# Side-chain replacements in a minibinder against a response regulator receiver protein

The surface covered by the binder consisted of one face of a target helix, rich in leucine and threonine, together with the polar loops at its ends and the beginning of a second helix. The target was a response regulator receiver protein from Cyanobacteriota, and the binder was a 63-residue miniprotein that met it with two helices. All structures and binding outcomes described here were computed predictions, not measurements.

Target sequence: MLMLSCELSTLRVLVVDDHELTRLTLQLVFSCQENIQVVGLASNGEEAIEMVKRCHPDVIVLDLQMPVMDGWSASSQIKAISPNTQILAYSSVEDANFQGTKAMSSFDDVCKKDVPTSELIALVRRLGQRAGDDSVAG

Starting binder: NREAPKATRELAAAVGDLMLETMRILAKLEKEFGEEGKEVRKEVIKAFKIIAATFRYYYRLAQ

In silico complex, binder last:
Amino acid sequence: MLMLSCELSTLRVLVVDDHELTRLTLQLVFSCQENIQVVGLASNGEEAIEMVKRCHPDVIVLDLQMPVMDGWSASSQIKAISPNTQILAYSSVEDANFQGTKAMSSFDDVCKKDVPTSELIALVRRLGQRAGDDSVAG
Amino acid sequence: NREAPKATRELAAAVGDLMLETMRILAKLEKEFGEEGKEVRKEVIKAFKIIAATFRYYYRLAQ
């Protein structure tokens, strides 16, 4: 029996959001979860890309509207350099106009910011299972 | 024993929901009250940082 698979399945999460409190809140929520590790906090798309190269996260929780480089641009570039990394768009209701046009092709799933964090955690775990199982992102 | 880590995870999620909802309320108040709203937001952020640090400390002790 491979009991070590639970430890080997520790989910590496990168949080990307331009609001400090959101980053701190998500760090709190994920850091207290069993088998989830926050491997970085980024405040824009450029920082996110750099951290992907360094930390190789399994899942990214990615804000859409950010200065410097927005989430649509960041997700496209991240998929190009790390196709197996799962990207969860973390959107506000004000982002609805942007979700219906081009963003869905570069995101693996979407979570609205007004849902309970328990829903966010469940989506992150679901995406993490995809990343861990066979890495068939393409 | 194992129940303590589970209760901590559930409380962290609930506190996270409260923190995010508070941010939404403060954004509305900031639109209406300007500088006073910004000062309140600064104090709320300070409080949330203390709460987050406390949970991380307690979570490590409960392991």

In the starting model, binder helix 1 placed M23 against target L21, M19 and L20 against T25, V15 against L28, and A12 against C32, while D17 hydrogen-bonded to target T117. From helix 2, F48, F55 and Y59 covered target L21, L28 and C32, respectively, and K49 paired with target E20. Each variant was made from and compared with the best design so far, called the reference.

## A12->L + A52->Y

A12->L + A52->Y likely made a poorer binder than the reference. Binder A12 had rested on target C32, and A52 had grazed target L28. The variant could not be placed reliably on the target. Larger side chains may have crowded the interface, although neither replacement was tested alone.

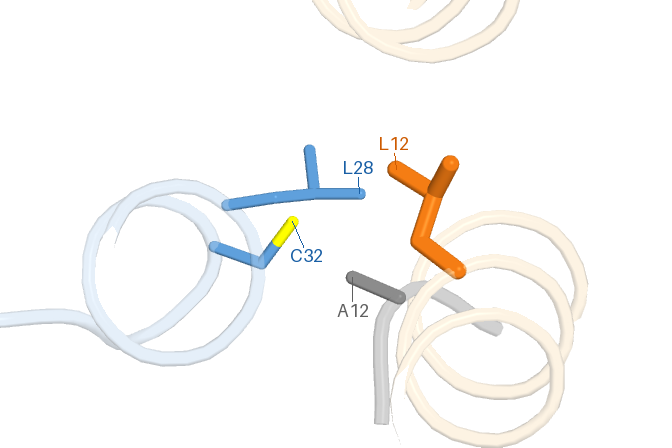
Binder A12->L near target L28 and C32, with the old side chain gray, the new one orange and target residues blue. Dashes in these pictures mark polar contacts in a single prediction; the text counts only contacts that most of the models share.

## M19->T

M19->T appeared, in the prediction, to be a non-event for binding. Methionine had lain against target T25; threonine touched both T25 and L21, and binder I45 and F48 gained contacts nearby. These adjustments may have compensated for the shorter side chain. The reference was unchanged.

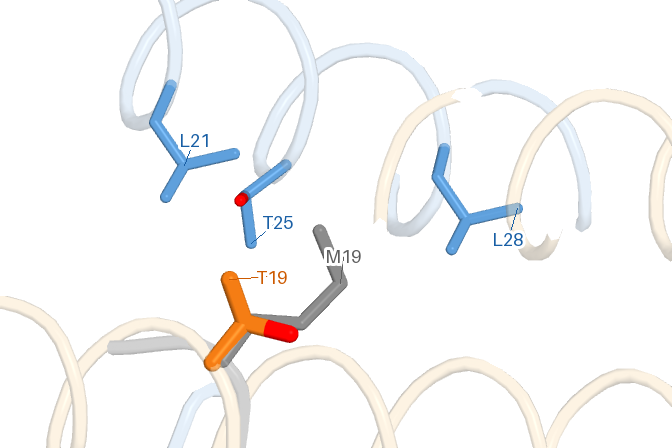
Binder M19->T with target L21, T25 and L28.

## I45->W

With I45->W applied, binding was expected to go down. The isoleucine, on helix 2, had only brushed target E20 and L21, and tryptophan yielded no dependable model of the complex. Its large indole ring probably did not fit there.

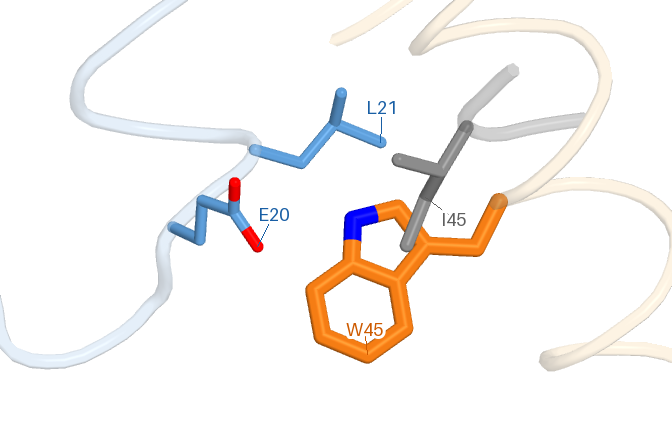
Binder I45->W beside target E20 and L21.

## R9->K + M19->N

The predicted consequence of R9->K + M19->N was weakened binding. Binder R9 had lain along target C32 and Q33 and formed a salt bridge with E34, while binder M19 had covered target T25. Lysine preserved the charge and asparagine added polarity, but the variant's position was too uncertain for contacts to explain the loss.

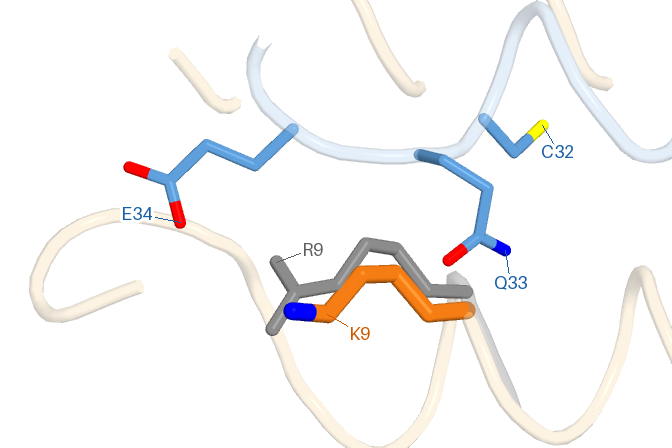
Binder R9->K with target C32, Q33 and E34.

## M23->N

After M23->N, computed affinity was level with the reference. Asparagine kept methionine's contact with target L21 and added a hydrogen bond to T22. Such a bond replaces bonds to water, which may explain why it brought no net benefit. Methionine was retained.

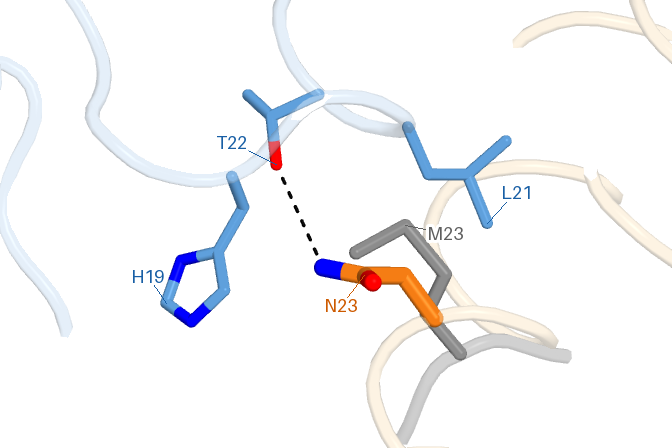
Binder M23->N near target H19, L21 and T22.

## A13->I + M19->N

A binder carrying A13->I + M19->N was predicted to be on par with the reference. Isoleucine exchanged alanine's backbone hydrogen bond to target T117 for packing against Q33, T117 and I121. Binder N19 hydrogen-bonded to target T25. The two effects could have been small or could have cancelled, and neither replacement was kept.

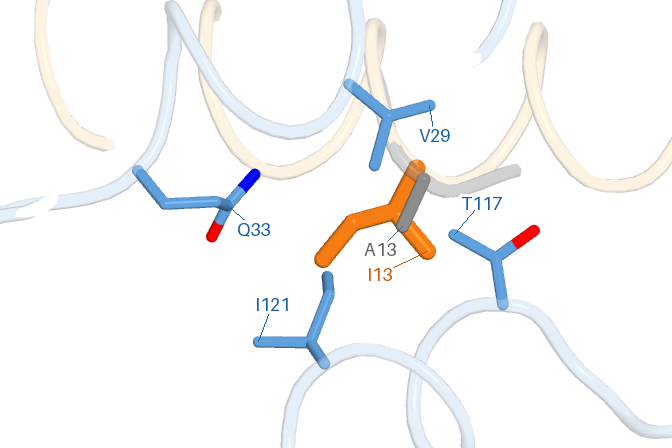
Binder A13->I among target V29, Q33, T117 and I121.

## A13->Y + A27->D

As modelled, A13->Y + A27->D was a gain for binding. Tyrosine preserved the backbone hydrogen bond to target T117, spread across V29, Q33, T117, S118 and I121, and hydrogen-bonded to Q33. Binder position 27 made no lasting target contact before or after. A ring bridging the two target helices was the plausible cause, but the pair did not isolate it. This variant became the reference.

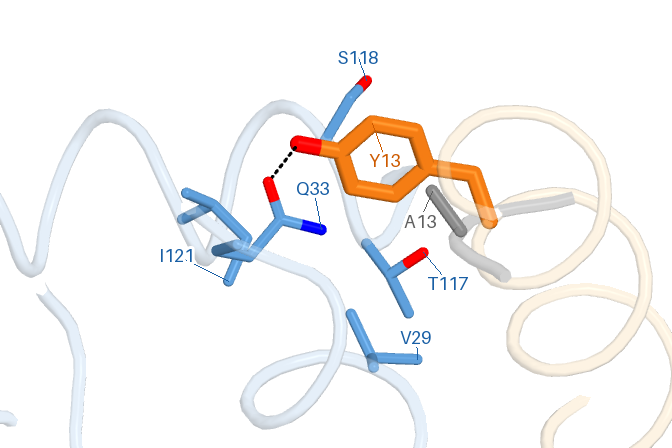
Binder A13->Y among target V29, Q33, T117, S118 and I121.

## K49->R

When K49->R was applied, predicted binding stayed flat. Arginine maintained the salt bridge with target E20 but lacked lysine's packing on L24, suggesting that either positive side chain could serve. Lysine stayed.

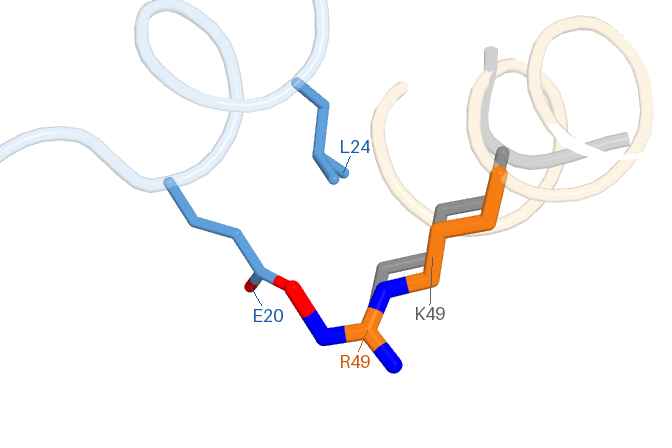
Binder K49->R beside target E20 and L24.

## Y59->F

The computed result of Y59->F was preserved binding. Both rings lay against target S31 and C32, so the tyrosine hydroxyl seemed dispensable in this setting. The reference kept Y59.

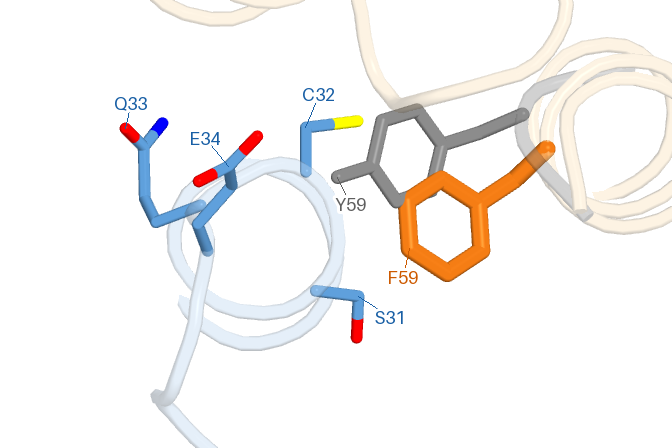
Binder Y59->F with target S31, C32, Q33 and E34.

## D17->Y

After D17->Y, the binder showed a large loss in predicted affinity. Aspartate had touched target P116 and hydrogen-bonded to both the backbone and side chain of T117. With tyrosine, no reliable arrangement emerged. A small carboxylate suits the exposed backbone amides at the start of a helix, and a bulky ring presumably could not reproduce that fit.

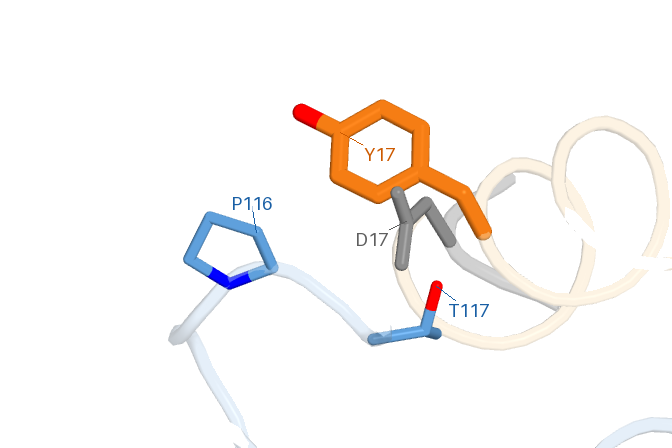
Binder D17->Y beside target P116 and T117.

## A12->L + L26->P

A12->L + L26->P likely produced a far poorer binder than the reference. Binder A12 had contacted target C32, and binder L26 had skimmed target L21; the new complex could not be modelled with confidence. Leucine may have been too large, and proline, which lacks a backbone amide hydrogen, may have disrupted helix 1. Their contributions could not be separated.

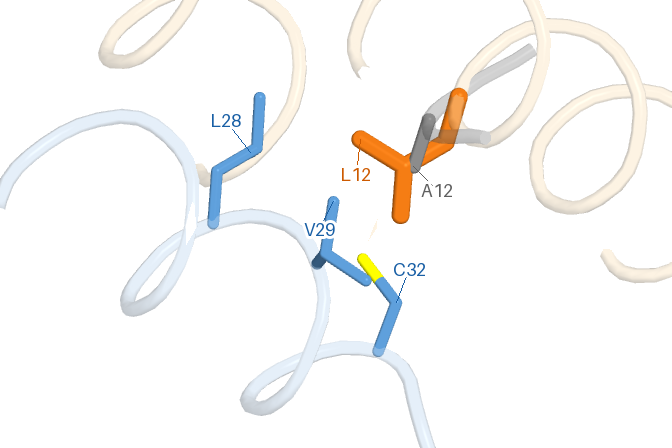
Binder A12->L with target L28, V29 and C32.

## R9->P

Judged by the prediction, R9->P made no real difference to binding. In this reference, arginine lay against target Q33, whereas proline only grazed C32 and Q33. Binder F55 gained a contact with target C32. The arginine side chain apparently contributed little, but proline offered no advantage and was not adopted.

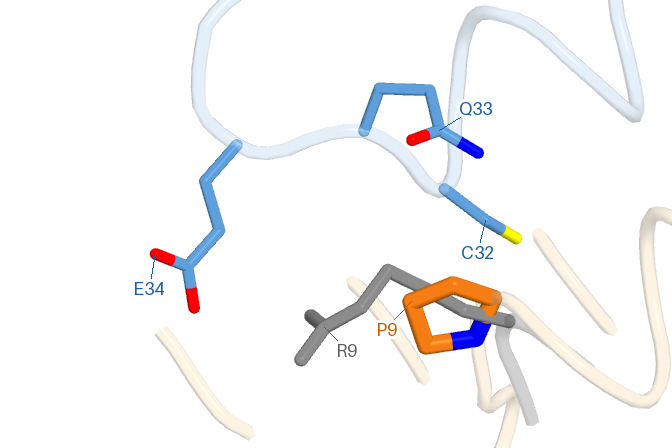
Binder R9->P near target C32, Q33 and E34.

## Y13->E

With Y13->E in place, binding was expected to hold steady. Glutamate lost much of the ring's packing but retained the hydrogen bonds to target Q33 and T117 and the contact with I121. Those shared interactions may have mattered more than aromatic character. Tyrosine remained in the reference.

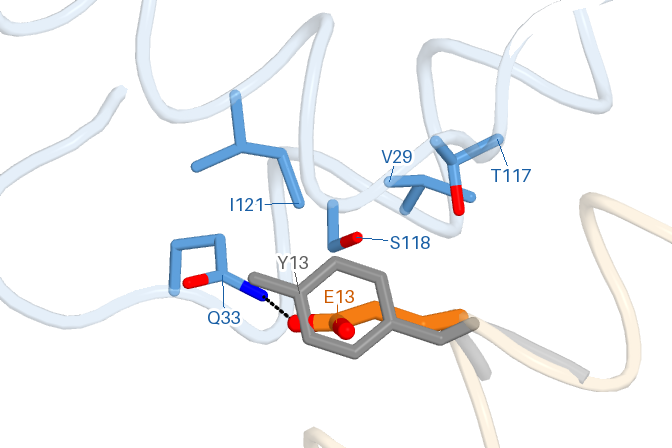
Binder Y13->E among target V29, Q33, T117, S118 and I121.

## P5->M

The predicted consequence of P5->M was strengthened binding. Neither residue made a persistent target contact, and binder Y59 lost its contact with target S31, so the interface did not explain the gain. Methionine may have favored the beginning of helix 1. The replacement was carried into a new reference.

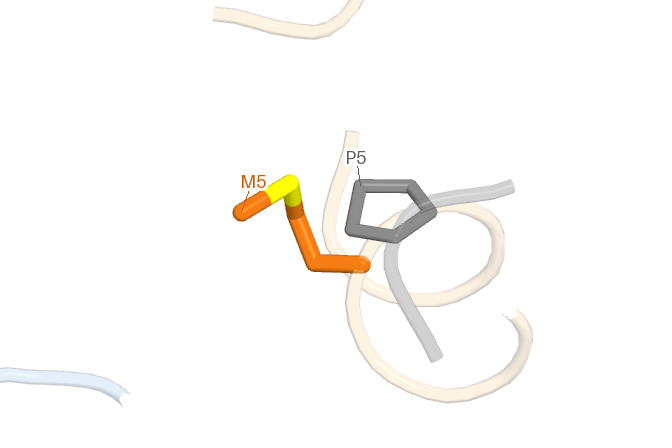
Binder P5->M, with no target residue close enough to be drawn.

## F55->I

After F55->I, the binder showed a large gain in computed affinity. Both side chains rested on target L28, but their surroundings differed: binder A12 now reached L28 as well, and binder M19 and A52 reached target L24. Contacts from binder Y13, D17 and M23 to target Q33, P116 and T22, respectively, were reduced. The smaller, branched residue may have let both helices settle closer onto the target leucines. This variant became the reference.

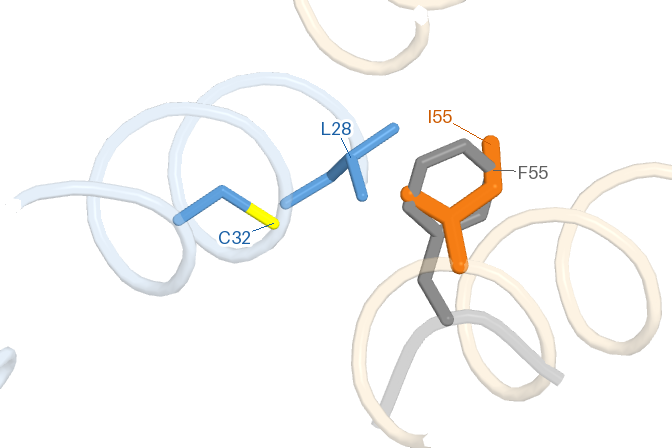
Binder F55->I beside target L28 and C32.

## L26->R

L26->R in the binder was predicted to make it poorer than the reference. Leucine had lightly touched target L21, and arginine just reached target H19. Such marginal contacts explained little, although a charged group may have been unsuitable beside the hydrophobic patch.

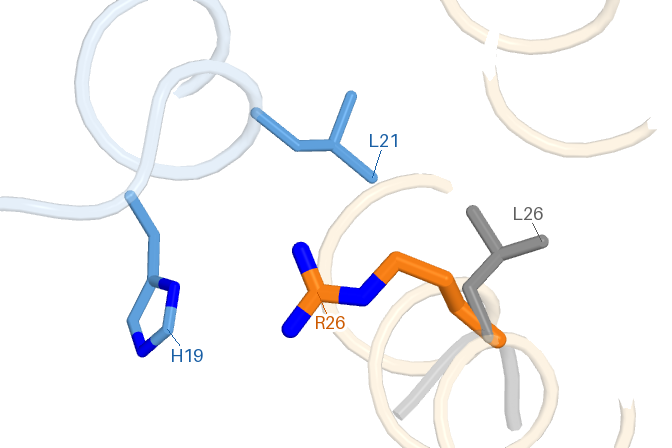
Binder L26->R near target H19 and L21.

## L20->F + I55->F

As modelled, L20->F + I55->F was a heavy loss for binding. Binder L20 had contacted target T25, whereas F20 reached target T22, T25, L26, Y90 and T117. Restored F55 touched target L28 and C32, while binder A12 and M19 lost their contacts with target L28 and L24. Reversing the favorable replacement at position 55 probably accounted for part of the loss.

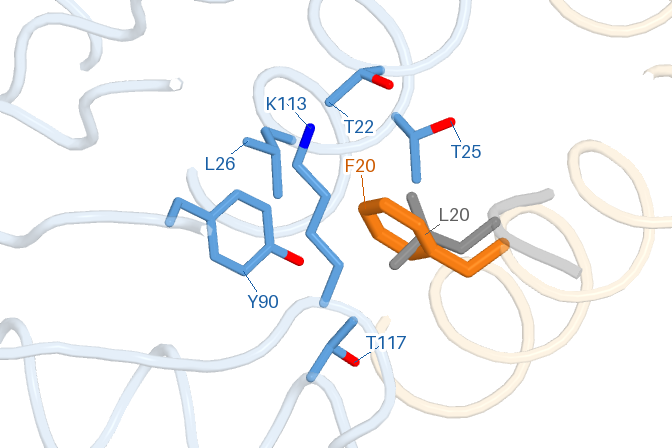
Binder L20->F among target T22, T25, L26, Y90, K113 and T117.

## L20->F + L26->S

When L20->F + L26->S was applied, predicted binding went down. F20 made the same broad contacts, binder S26 had no stable target partner, and binder M19 lost target L21. The ring may have wedged the surfaces apart, or the binder may have missed its leucine at position 26. Touching more target residues did not ensure a better design.

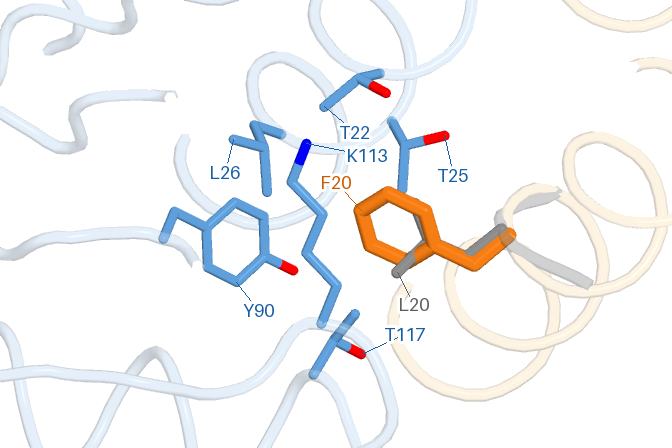
Binder L20->F with target T22, T25, L26, Y90, K113 and T117.

## M23->S

The expected consequence of M23->S was preserved binding. Serine kept the contact with target L21 and gave up that with H19. As with asparagine earlier, a long hydrophobic side chain seemed unnecessary here. The reference stood.

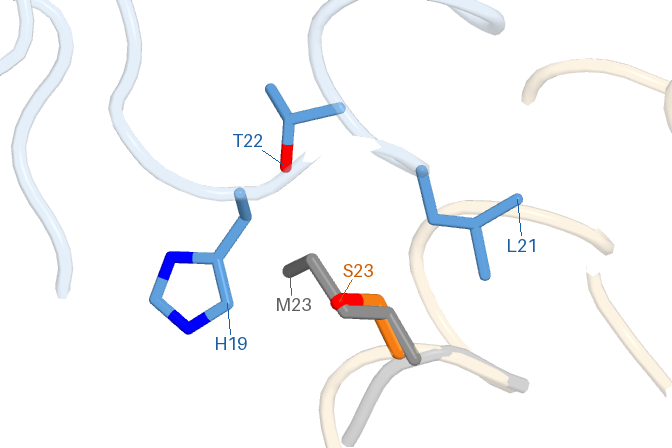
Binder M23->S near target H19, L21 and T22.

## P5->M + A13->Y + A27->D + F55->I

The best design overall combined these four retained replacements. It was predicted to bind far better than the starting binder, and its interface was modelled with confidence.

Final binder: NREAMKATRELAYAVGDLMLETMRILDKLEKEFGEEGKEVRKEVIKAFKIIAATIRYYYRLAQ

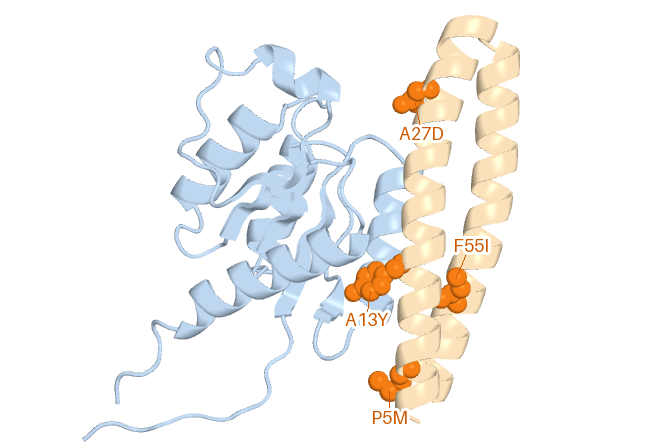
The final complex, with the target pale blue, the binder pale orange and side chains that differ from the start as orange spheres.

The predictions favored a close hydrophobic fit over target L21, L24, T25 and L28, supplied by binder A12, V15, M19, L20, I45, F48, A52 and I55. Isoleucine in place of phenylalanine at 55 was the clearest single improvement. Around this patch, they favored binder aspartate at 17 for target T117, a positive residue at 49 for target E20, and a side chain at 13 able to reach target I121 and hydrogen-bond to Q33. Away from the main contacts, methionine was preferred to proline at binder position 5, and leucine was best retained at 26.

Binder positions 9, 19, 23 and 59 each tolerated at least one alternative. The predictions argued against large aromatic residues at 17 and 45 and, on the weaker evidence of paired replacements, against added bulk at 12, 20 and 52 or proline at 26. Overall, they favored compact side chains over the target's leucines, with well-matched polar partners at the rim.